The target is a DUF4351 domain-containing protein from Moorena.

Target sequence: MPLISRVEERAMKRALEKGFEQGFQQGLQQAFQEAVVKILQNQFESVSPELVAAINAIEDISVLKQLIDNSLESNSLEEFEQLLAQHHS

Starting minibinder: MSLKELARAMAEFFSSSKTKPSPEQLAAIFRVFKDYFDEAIDELLTRLSSSGASDGEKKRVLRSKVQTYADEFEEAAEFLRDAMEEAEEED

In silico complex, binder last:
């Protein structure tokens, strides 16, 4: 087995640590995405798989926190979908 | 006890004991925080359903509480990251 250089070893360690920090970010994303879906399902009972997929594609924590608020604010799935679309313009 | 207070206590434990938590241990702790957040959301939604959904003031209060839970969870994750960094500095 060839030896890994000191530079390569340090780069590998930093990449592993960076991946762990991104794991916390991904976990937050997942938790907030699930909260949005759960709130919509509580209020409307018929949340399409297409809408769930759209919510699960959003990675920005600030946007997801806004969507949590929008999900409680909305009086219909149609209204929520209009608000969701505004984050893509 | 809030998620922020729990996260701070755990970060302090690792720092004061000079224990270096593994990534797997930190991931497991994060999963506990996520479960706590999920349960808090479920309780709020149950209260919303049981008290009638027509009251705009109840919706505003619940929106504020949910935002507080989300902010606390984000802060808890930050405290876990800081605990990992402090353990590395003591090497």
């Amino acid at each position: 087995m060839p030896l890994i250089s000191r530079v390569e070893e340090r780069a590998m360690k930093r990449a592993l640590e960076k991946g762990f920090e991104q794991g916390f970010q991904q976990g937050l994303q997942q938790a907030f995405q699930e909260a949005v879906v759960k709130i919509l399902q509580n209020q409307f009972e018929s949340v399409s798989p297409e809408l769930v997929a759209a919510i699960n594609a959003i990675e920005d924590i600030s946007v997801l926190k806004q969507l949590i608020d929008n999900s409680l604010e909305s009086n219909s799935l149609e209204e929520f979908e209009q608000l969701l679309a505004q984050h893509h313009s | 006890m809030s998620l922020k207070e729990l996260a701070r206590a755990m970060a302090e434990f690792f720092s004061s004991s000079k224990t270096k938590p593994s990534p797997e241990q930190l991931a497991a702790i994060f999963r506990v925080f996520k479960d706590y957040f999920d349960e808090a959301i479920d309780e709020l939604l149950t209260r919303l359903s049981s008290s009638g959904a027509s009251d705009g003031e109840k919706k505003r209060v619940l929106r504020s509480k949910v935002q507080t839970y989300a902010d606390e969870f984000e802060e808890a994750a930050e405290f876990l990251r800081d605990a990992m960094e402090e353990a590395e500095e003591e090497d």

Every structure described here, and every gain, loss or tie, is a computational estimate rather than a measurement.

Problem: In the starting design, our first lead, binder K34 touches target A31 and forms a salt bridge with E34. Binder R63 pairs with target D69 and E73 and rests against L72. If K34S/R63K were the only difference, would predicted binding remain the same?

Solution: No, it is predicted to decrease, so the lead stays. In a shifted pose, binder S34 hydrogen-bonds to the target backbone at G27 and A31, while binder K63 keeps only the contact with target L72. The lost salt bridges are a plausible cause, though either mutation could be responsible.

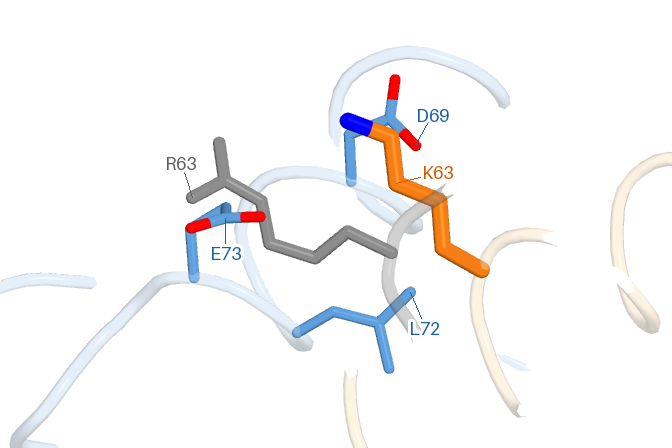
R63K beside target D69, L72 and E73, with the old side chain gray, the new one orange and target residues blue. Each close-up shows one of several predicted models, with close polar atoms joined by dashes; the text counts only contacts that most of the models share.

Problem: F37, on the binder's second helix, lies against target A31, F32 and A35. A70, on its third helix, meets target F32 and K65. How does F37E/A70G alter the modelled interaction?

Solution: The modelled interaction is greatly diminished, and the mutant is dropped. It has no reliable placement on the target. Glutamate brings charge to a nonpolar patch, and glycine removes packing and can loosen a helix, so both may contribute.

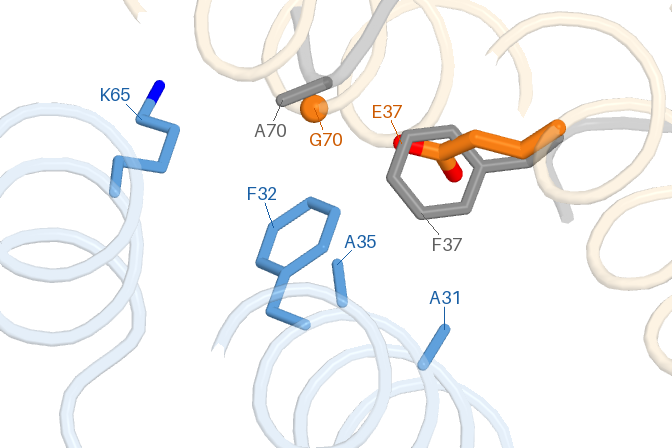
F37E/A70G laid onto the earlier pose, with target A31, F32, A35 and K65.

Problem: Late in the third helix, binder L80 touches target F24, and binder E88 sits near the like-charged target E17. With L80N/E88S, is the binder expected to become less sticky?

Solution: Yes, far less sticky in the prediction, and neither mutation is kept. No dependable complex emerges. Putting a polar asparagine against an aromatic ring may cost more than any relief of repulsion can repay.

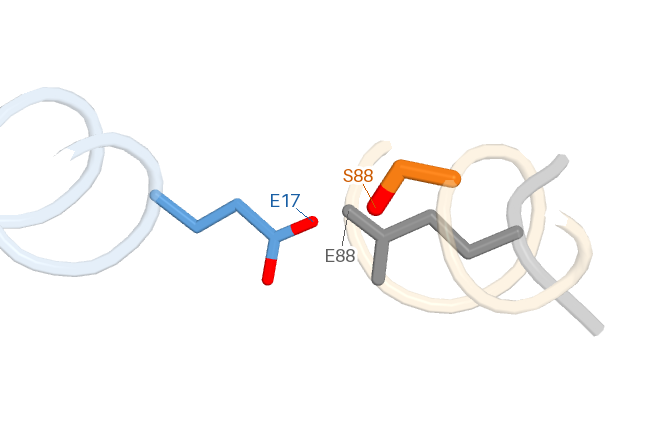
E88S laid onto the earlier pose, with target E17.

Problem: Toward opposite ends of the second helix, binder P23 touches target F20, and binder L45 nestles among target K38, I39 and N42. Is predicted binding lost with P23Y/L45N?

Solution: Yes, predicted binding declines sharply, and the current lead stands. The mutant's position is too uncertain to read contacts from. Tyrosine's bulk or the loss of leucine's nonpolar surface could be to blame.

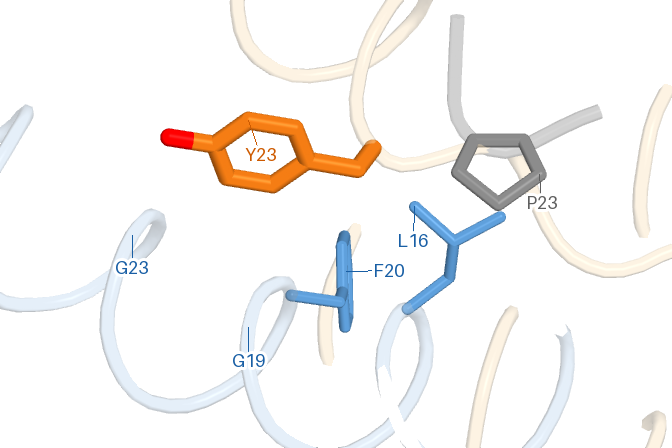
P23Y with target L16, G19, F20 and G23.

Problem: On the third helix, binder V66 contacts target I68 and L72, while binder Q67 hydrogen-bonds to the backbone of target K65. What is the likely effect of V66Y/Q67K?

Solution: A large loss in binding is predicted, so the pair is discarded. The model cannot settle on a bound arrangement. Tyrosine may be too large for valine's space, and the new lysine may repel target K65.

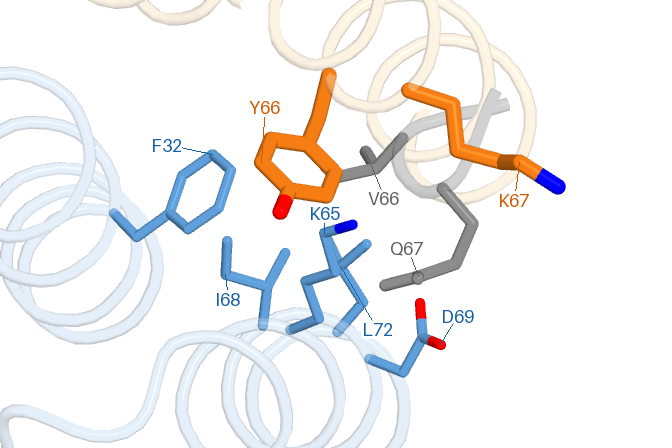
V66Y/Q67K with target F32, K65, I68, D69 and L72.

Problem: Binder D42, on the second helix, forms a salt bridge with target K38. In which direction does D42R shift predicted affinity?

Solution: Downward; predicted affinity drops, and the aspartate stays. Arginine finds no lasting partner, and binder A70 also loses touch with target K65. The simplest reading is that target K38 favors a negative charge opposite it.

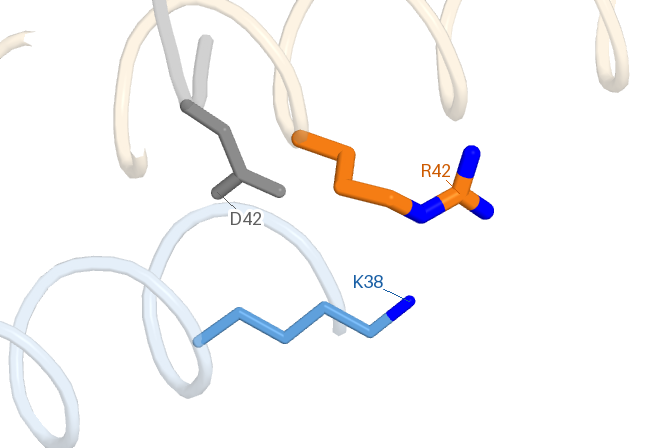
D42R with target K38.

Problem: Binder A77, on the third helix, rests against target L28. If A77G were the only difference from the current lead, would predicted binding remain the same?

Solution: Yes, it is predicted to stay about the same, and the mutation is not adopted. Glycine only grazes target F20 and F24. Binder L62 gains contact with target L72, while binder K59 loses its hydrogen bond to that residue's backbone. Small gains and losses like these may cancel.

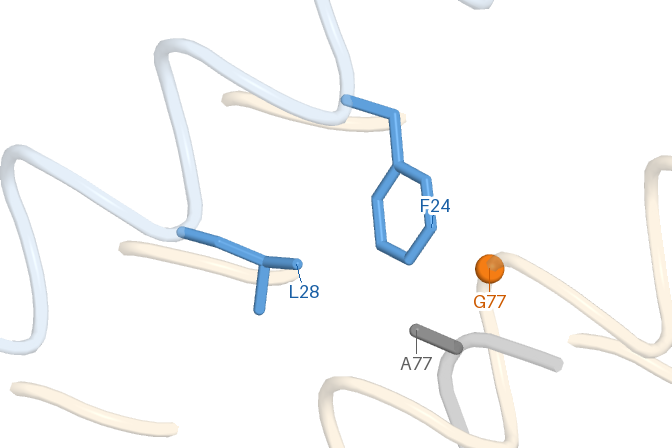
A77G with target F24 and L28.

Problem: On the second helix, binder L26 touches target F20, and binder F37 covers target A31, F32 and A35. How does L26F/F37V alter the modelled interaction?

Solution: The modelled interaction is diminished, leaving the lead unchanged. The pose shifts, with binder F26 reaching target G19 as well as F20, but binder V37 merely brushing target A31. Packing lost at position 37 may outweigh that gained at 26.

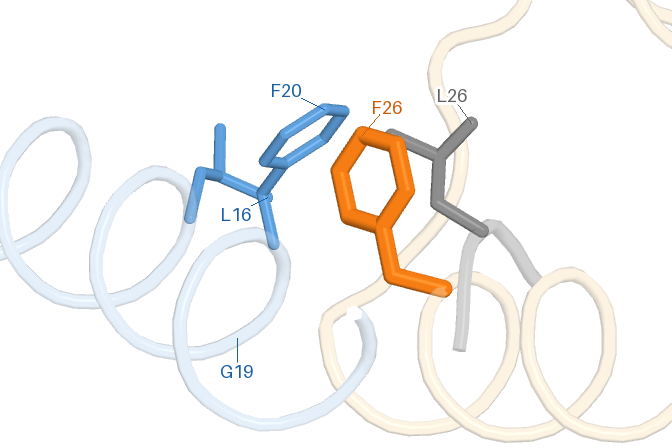
L26F with target L16, G19 and F20, the old binder laid onto the new pose.

Problem: Binder D71 and E74, on the third helix, both form salt bridges with target K65. With D71E/E74R, is the binder expected to become less sticky?

Solution: Yes, it is predicted to be less sticky, and the pair is set aside. The binder shifts, its E71 has no stable partner, and its R74 lies against target F24. Losing both salt bridges may contribute, though the change of pose complicates that reading.

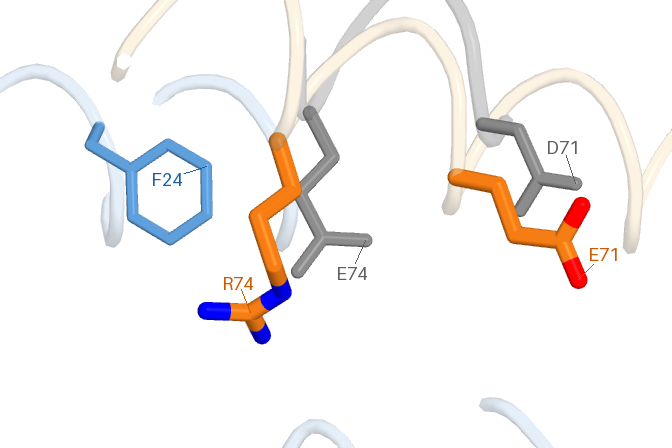
D71E/E74R with target F24, the old binder laid onto the new pose.

Problem: E74D keeps the charge that pairs binder E74 with target K65 but shortens the side chain by one carbon. Is predicted binding lost?

Solution: Yes, predicted binding declines steeply, so glutamate remains. No trustworthy pose is found. Length may matter more than charge here, since the mutant carrying the long, oppositely charged arginine suffers less. Aspartate is also a poorer helix former than either.

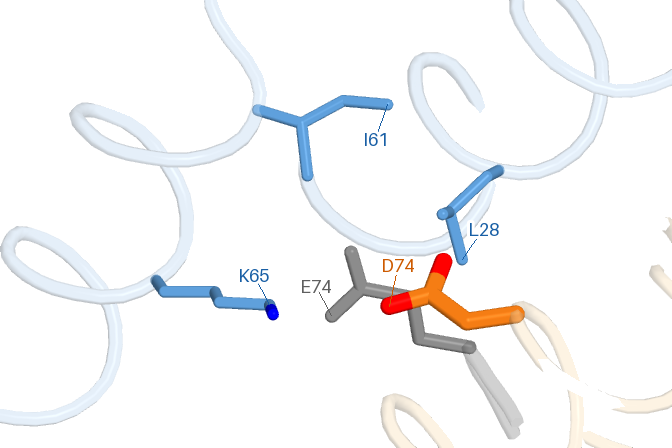
E74D with target L28, I61 and K65.

Problem: On the third helix, binder R63 pairs with target D69 and E73, and binder F73 presses against target L28, A31 and F32. What is the likely effect of R63L/F73M?

Solution: The prediction is a large loss in binding, and neither mutation goes forward. The complex is too uncertain to interpret. Leucine cannot form salt bridges and methionine lacks a flat ring, so both mutations plausibly remove something useful.

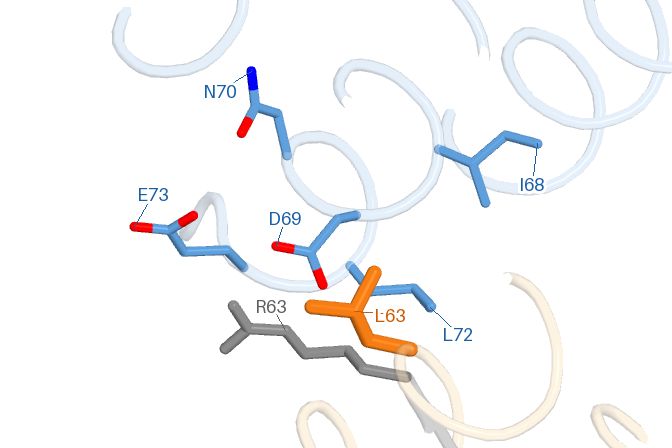
R63L laid onto the earlier pose, with target I68, D69, N70, L72 and E73.

Problem: The small binder residue A70 sits against target F32 and K65. In which direction does A70D shift predicted affinity?

Solution: Downward; predicted affinity drops a long way, and alanine is retained. Aspartate still touches target F32 and even gains a salt bridge with K65, but the pose moves. Holding a carboxylate against a nonpolar ring, away from water, probably costs more than the bridge returns.

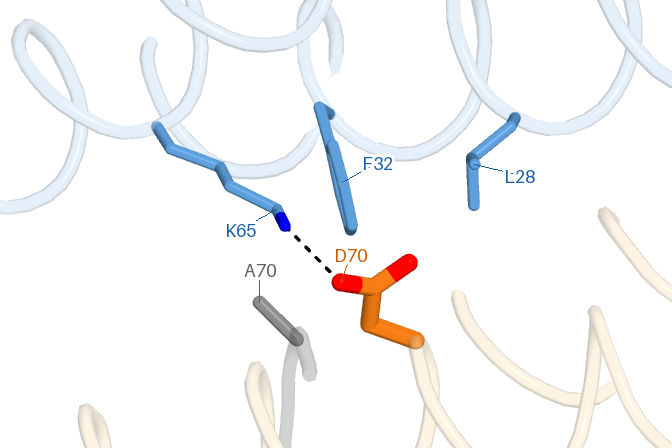
A70D with target L28, F32 and K65.

Problem: Binder L45 fits against target K38, I39 and N42. If L45M were the only difference from the current lead, would predicted binding remain the same?

Solution: No, it is predicted to decrease greatly, and leucine stays. The mutant cannot be placed with confidence. Since methionine is also nonpolar, the site may depend on leucine's branched shape, though there are no contacts to confirm this.

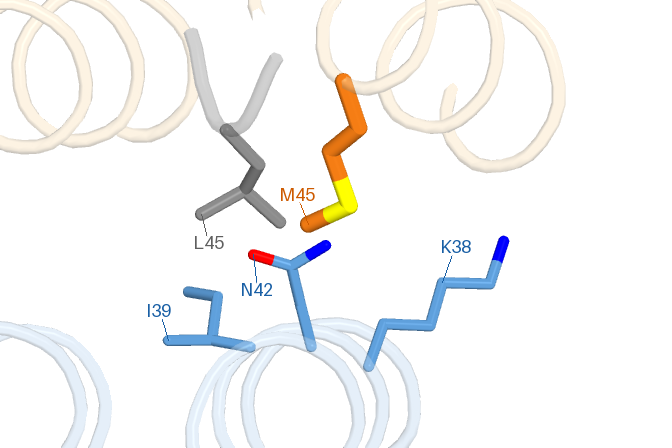
L45M with target K38, I39 and N42.

Problem: Binder F30, on the second helix, lies over target F24 and G27, while binder E74 pairs with target K65. How does F30L/E74F alter the modelled interaction?

Solution: The modelled interaction is severely diminished, and the mutant is rejected. It yields no credible pose. Leucine may cover the shallow surface at target G27 less well than a ring does, but the mutation at binder position 74 could matter as much.

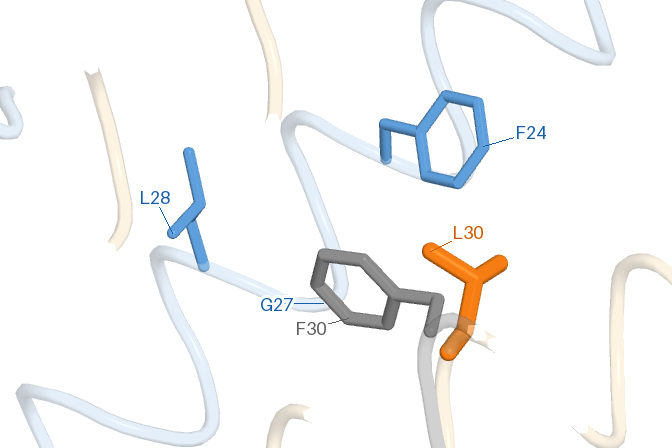
F30L laid onto the earlier pose, with target F24, G27 and L28.

Problem: Binder D42 and E74 form salt bridges with target K38 and K65, respectively. With D42Y/E74D, is the binder expected to become less sticky?

Solution: Yes, much less sticky by prediction, so the current lead holds. The bound arrangement is unresolved. E74D alone already produces a large loss, so this mutant says little about tyrosine at position 42.

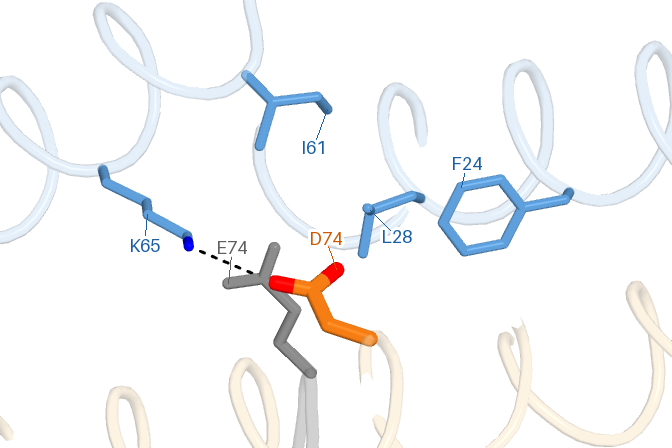
E74D with target F24, L28, I61 and K65.

Problem: F30I exchanges the binder ring that touches target F24 and G27 for a branched aliphatic side chain. Is predicted binding lost?

Solution: Yes, predicted binding declines heavily, and phenylalanine is kept. No convincing complex is modelled. As a single mutation, this suggests that being nonpolar is not enough here, and that the ring's reach or flatness matters.

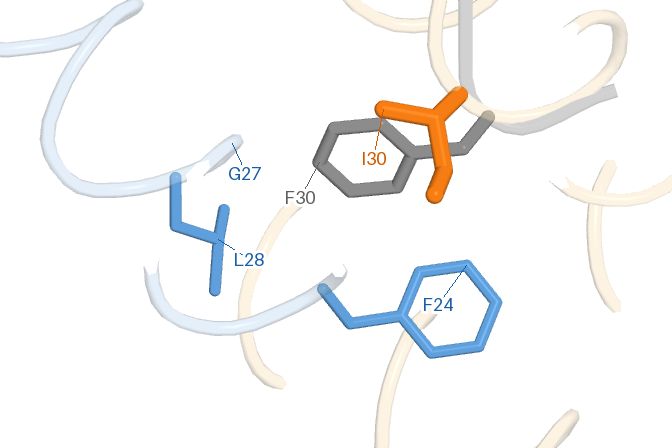
F30I laid onto the earlier pose, with target F24, G27 and L28.

Problem: Binder D38, in the middle of the second helix, lies near target E34, which is also negative. What is the likely effect of D38G?

Solution: A gain in binding is predicted, and this mutant becomes the current lead. Glycine makes only glancing contact with target K38, and the like-charge pairing is gone. In the shifted pose, binder L26 reaches target G19, and binder F30 trades target G27 for F20 and G23. That same trade occurs in several losing mutants, so relief of repulsion is the likelier explanation.

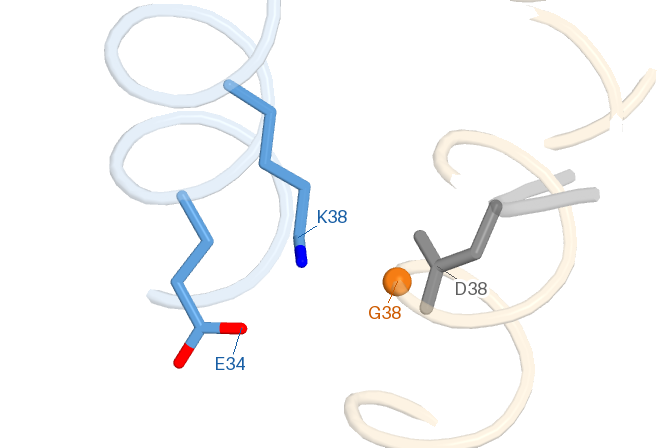
D38G with target E34 and K38.

Problem: In the current lead, binder F30 touches target F20, G23 and F24, while binder Q67 has no consistent partner. In which direction does F30I/Q67R shift predicted affinity?

Solution: Downward; predicted affinity falls far, and the lead keeps only D38G. Binder I30 holds target G23 and F24 but loses F20. Binder R67 pairs with target D69 while approaching the like-charged K65, and binder D71 and E74 regain bridges to that lysine. Given the result for F30I alone, the added salt bridges probably cannot make up for the missing ring.

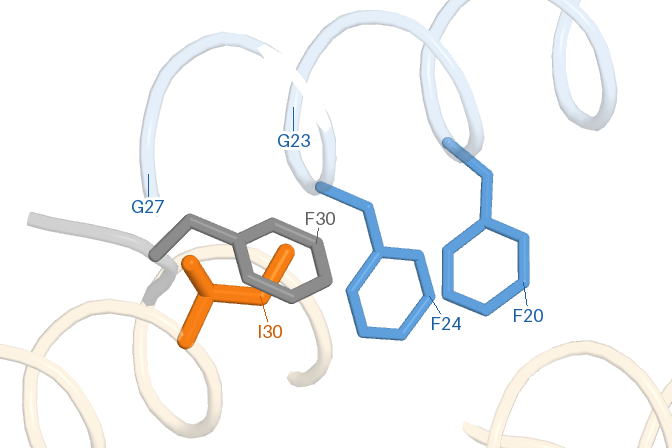
F30I with target F20, G23, F24 and G27.

Problem: Binder A27, on the second helix, and Y69, on the third, make no persistent contact with the target. If A27V/Y69L were the only difference from the current lead, would predicted binding remain the same?

Solution: No, it is predicted to increase, and both mutations join the lead. Binder V27 lightly brushes target G19, G23 and Q26, while binder L69 still has no lasting target contact. Binder P23, L26 and K34 gain contacts with target A15, L16 and G27, respectively. The helices may seat more snugly, but neither mutation can be credited alone.

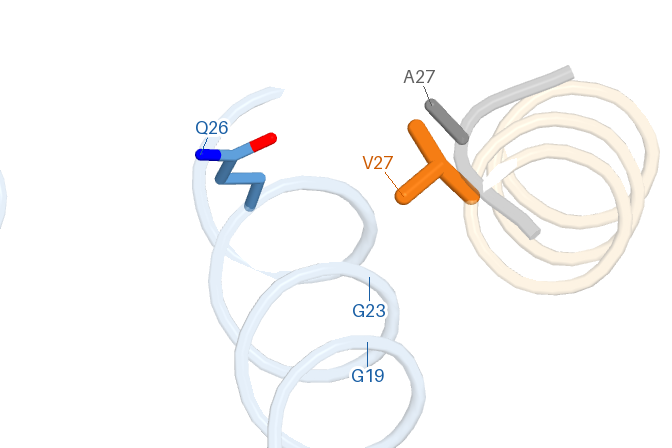
A27V with target G19, G23 and Q26.

The best design overall carries A27V/D38G/Y69L. It is predicted to bind far better than the start, with a confidently modelled interface.

Final sequence: MSLKELARAMAEFFSSSKTKPSPEQLVAIFRVFKDYFGEAIDELLTRLSSSGASDGEKKRVLRSKVQTLADEFEEAAEFLRDAMEEAEEED

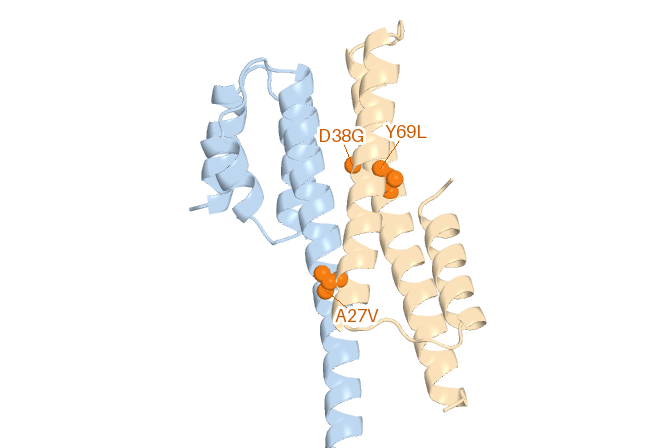
The whole final complex, with the target pale blue, the binder pale orange and the side chains that differ from the start as orange spheres.

The predictions favor a binder whose second and third helices cover the target's nonpolar stripe of L16, F20, F24, L28, A31 and F32. Binder P23, L26, F30, F37, V66, A70, F73, A77, L80 and M84 supply much of that surface. Single mutations give the firmest guidance on the binder: an aromatic ring at 30, leucine at 45, small and uncharged alanine at 70, and glutamate over aspartate at 74, while 77 tolerates glycine. Support for keeping binder F37, V66, F73 and L80 comes only from paired mutations.

Around this core, the predictions favor an acid at binder position 42 facing target K38 and, less certainly, binder K34 facing target E34 and binder R63 facing target D69 and E73. They also favor glycine over aspartate at binder position 38, and valine at 27 together with leucine at 69. They disfavor charge against the nonpolar stripe, salt bridges gained at the expense of packing, and seemingly conservative swaps that change a well-fitted side chain's length or shape.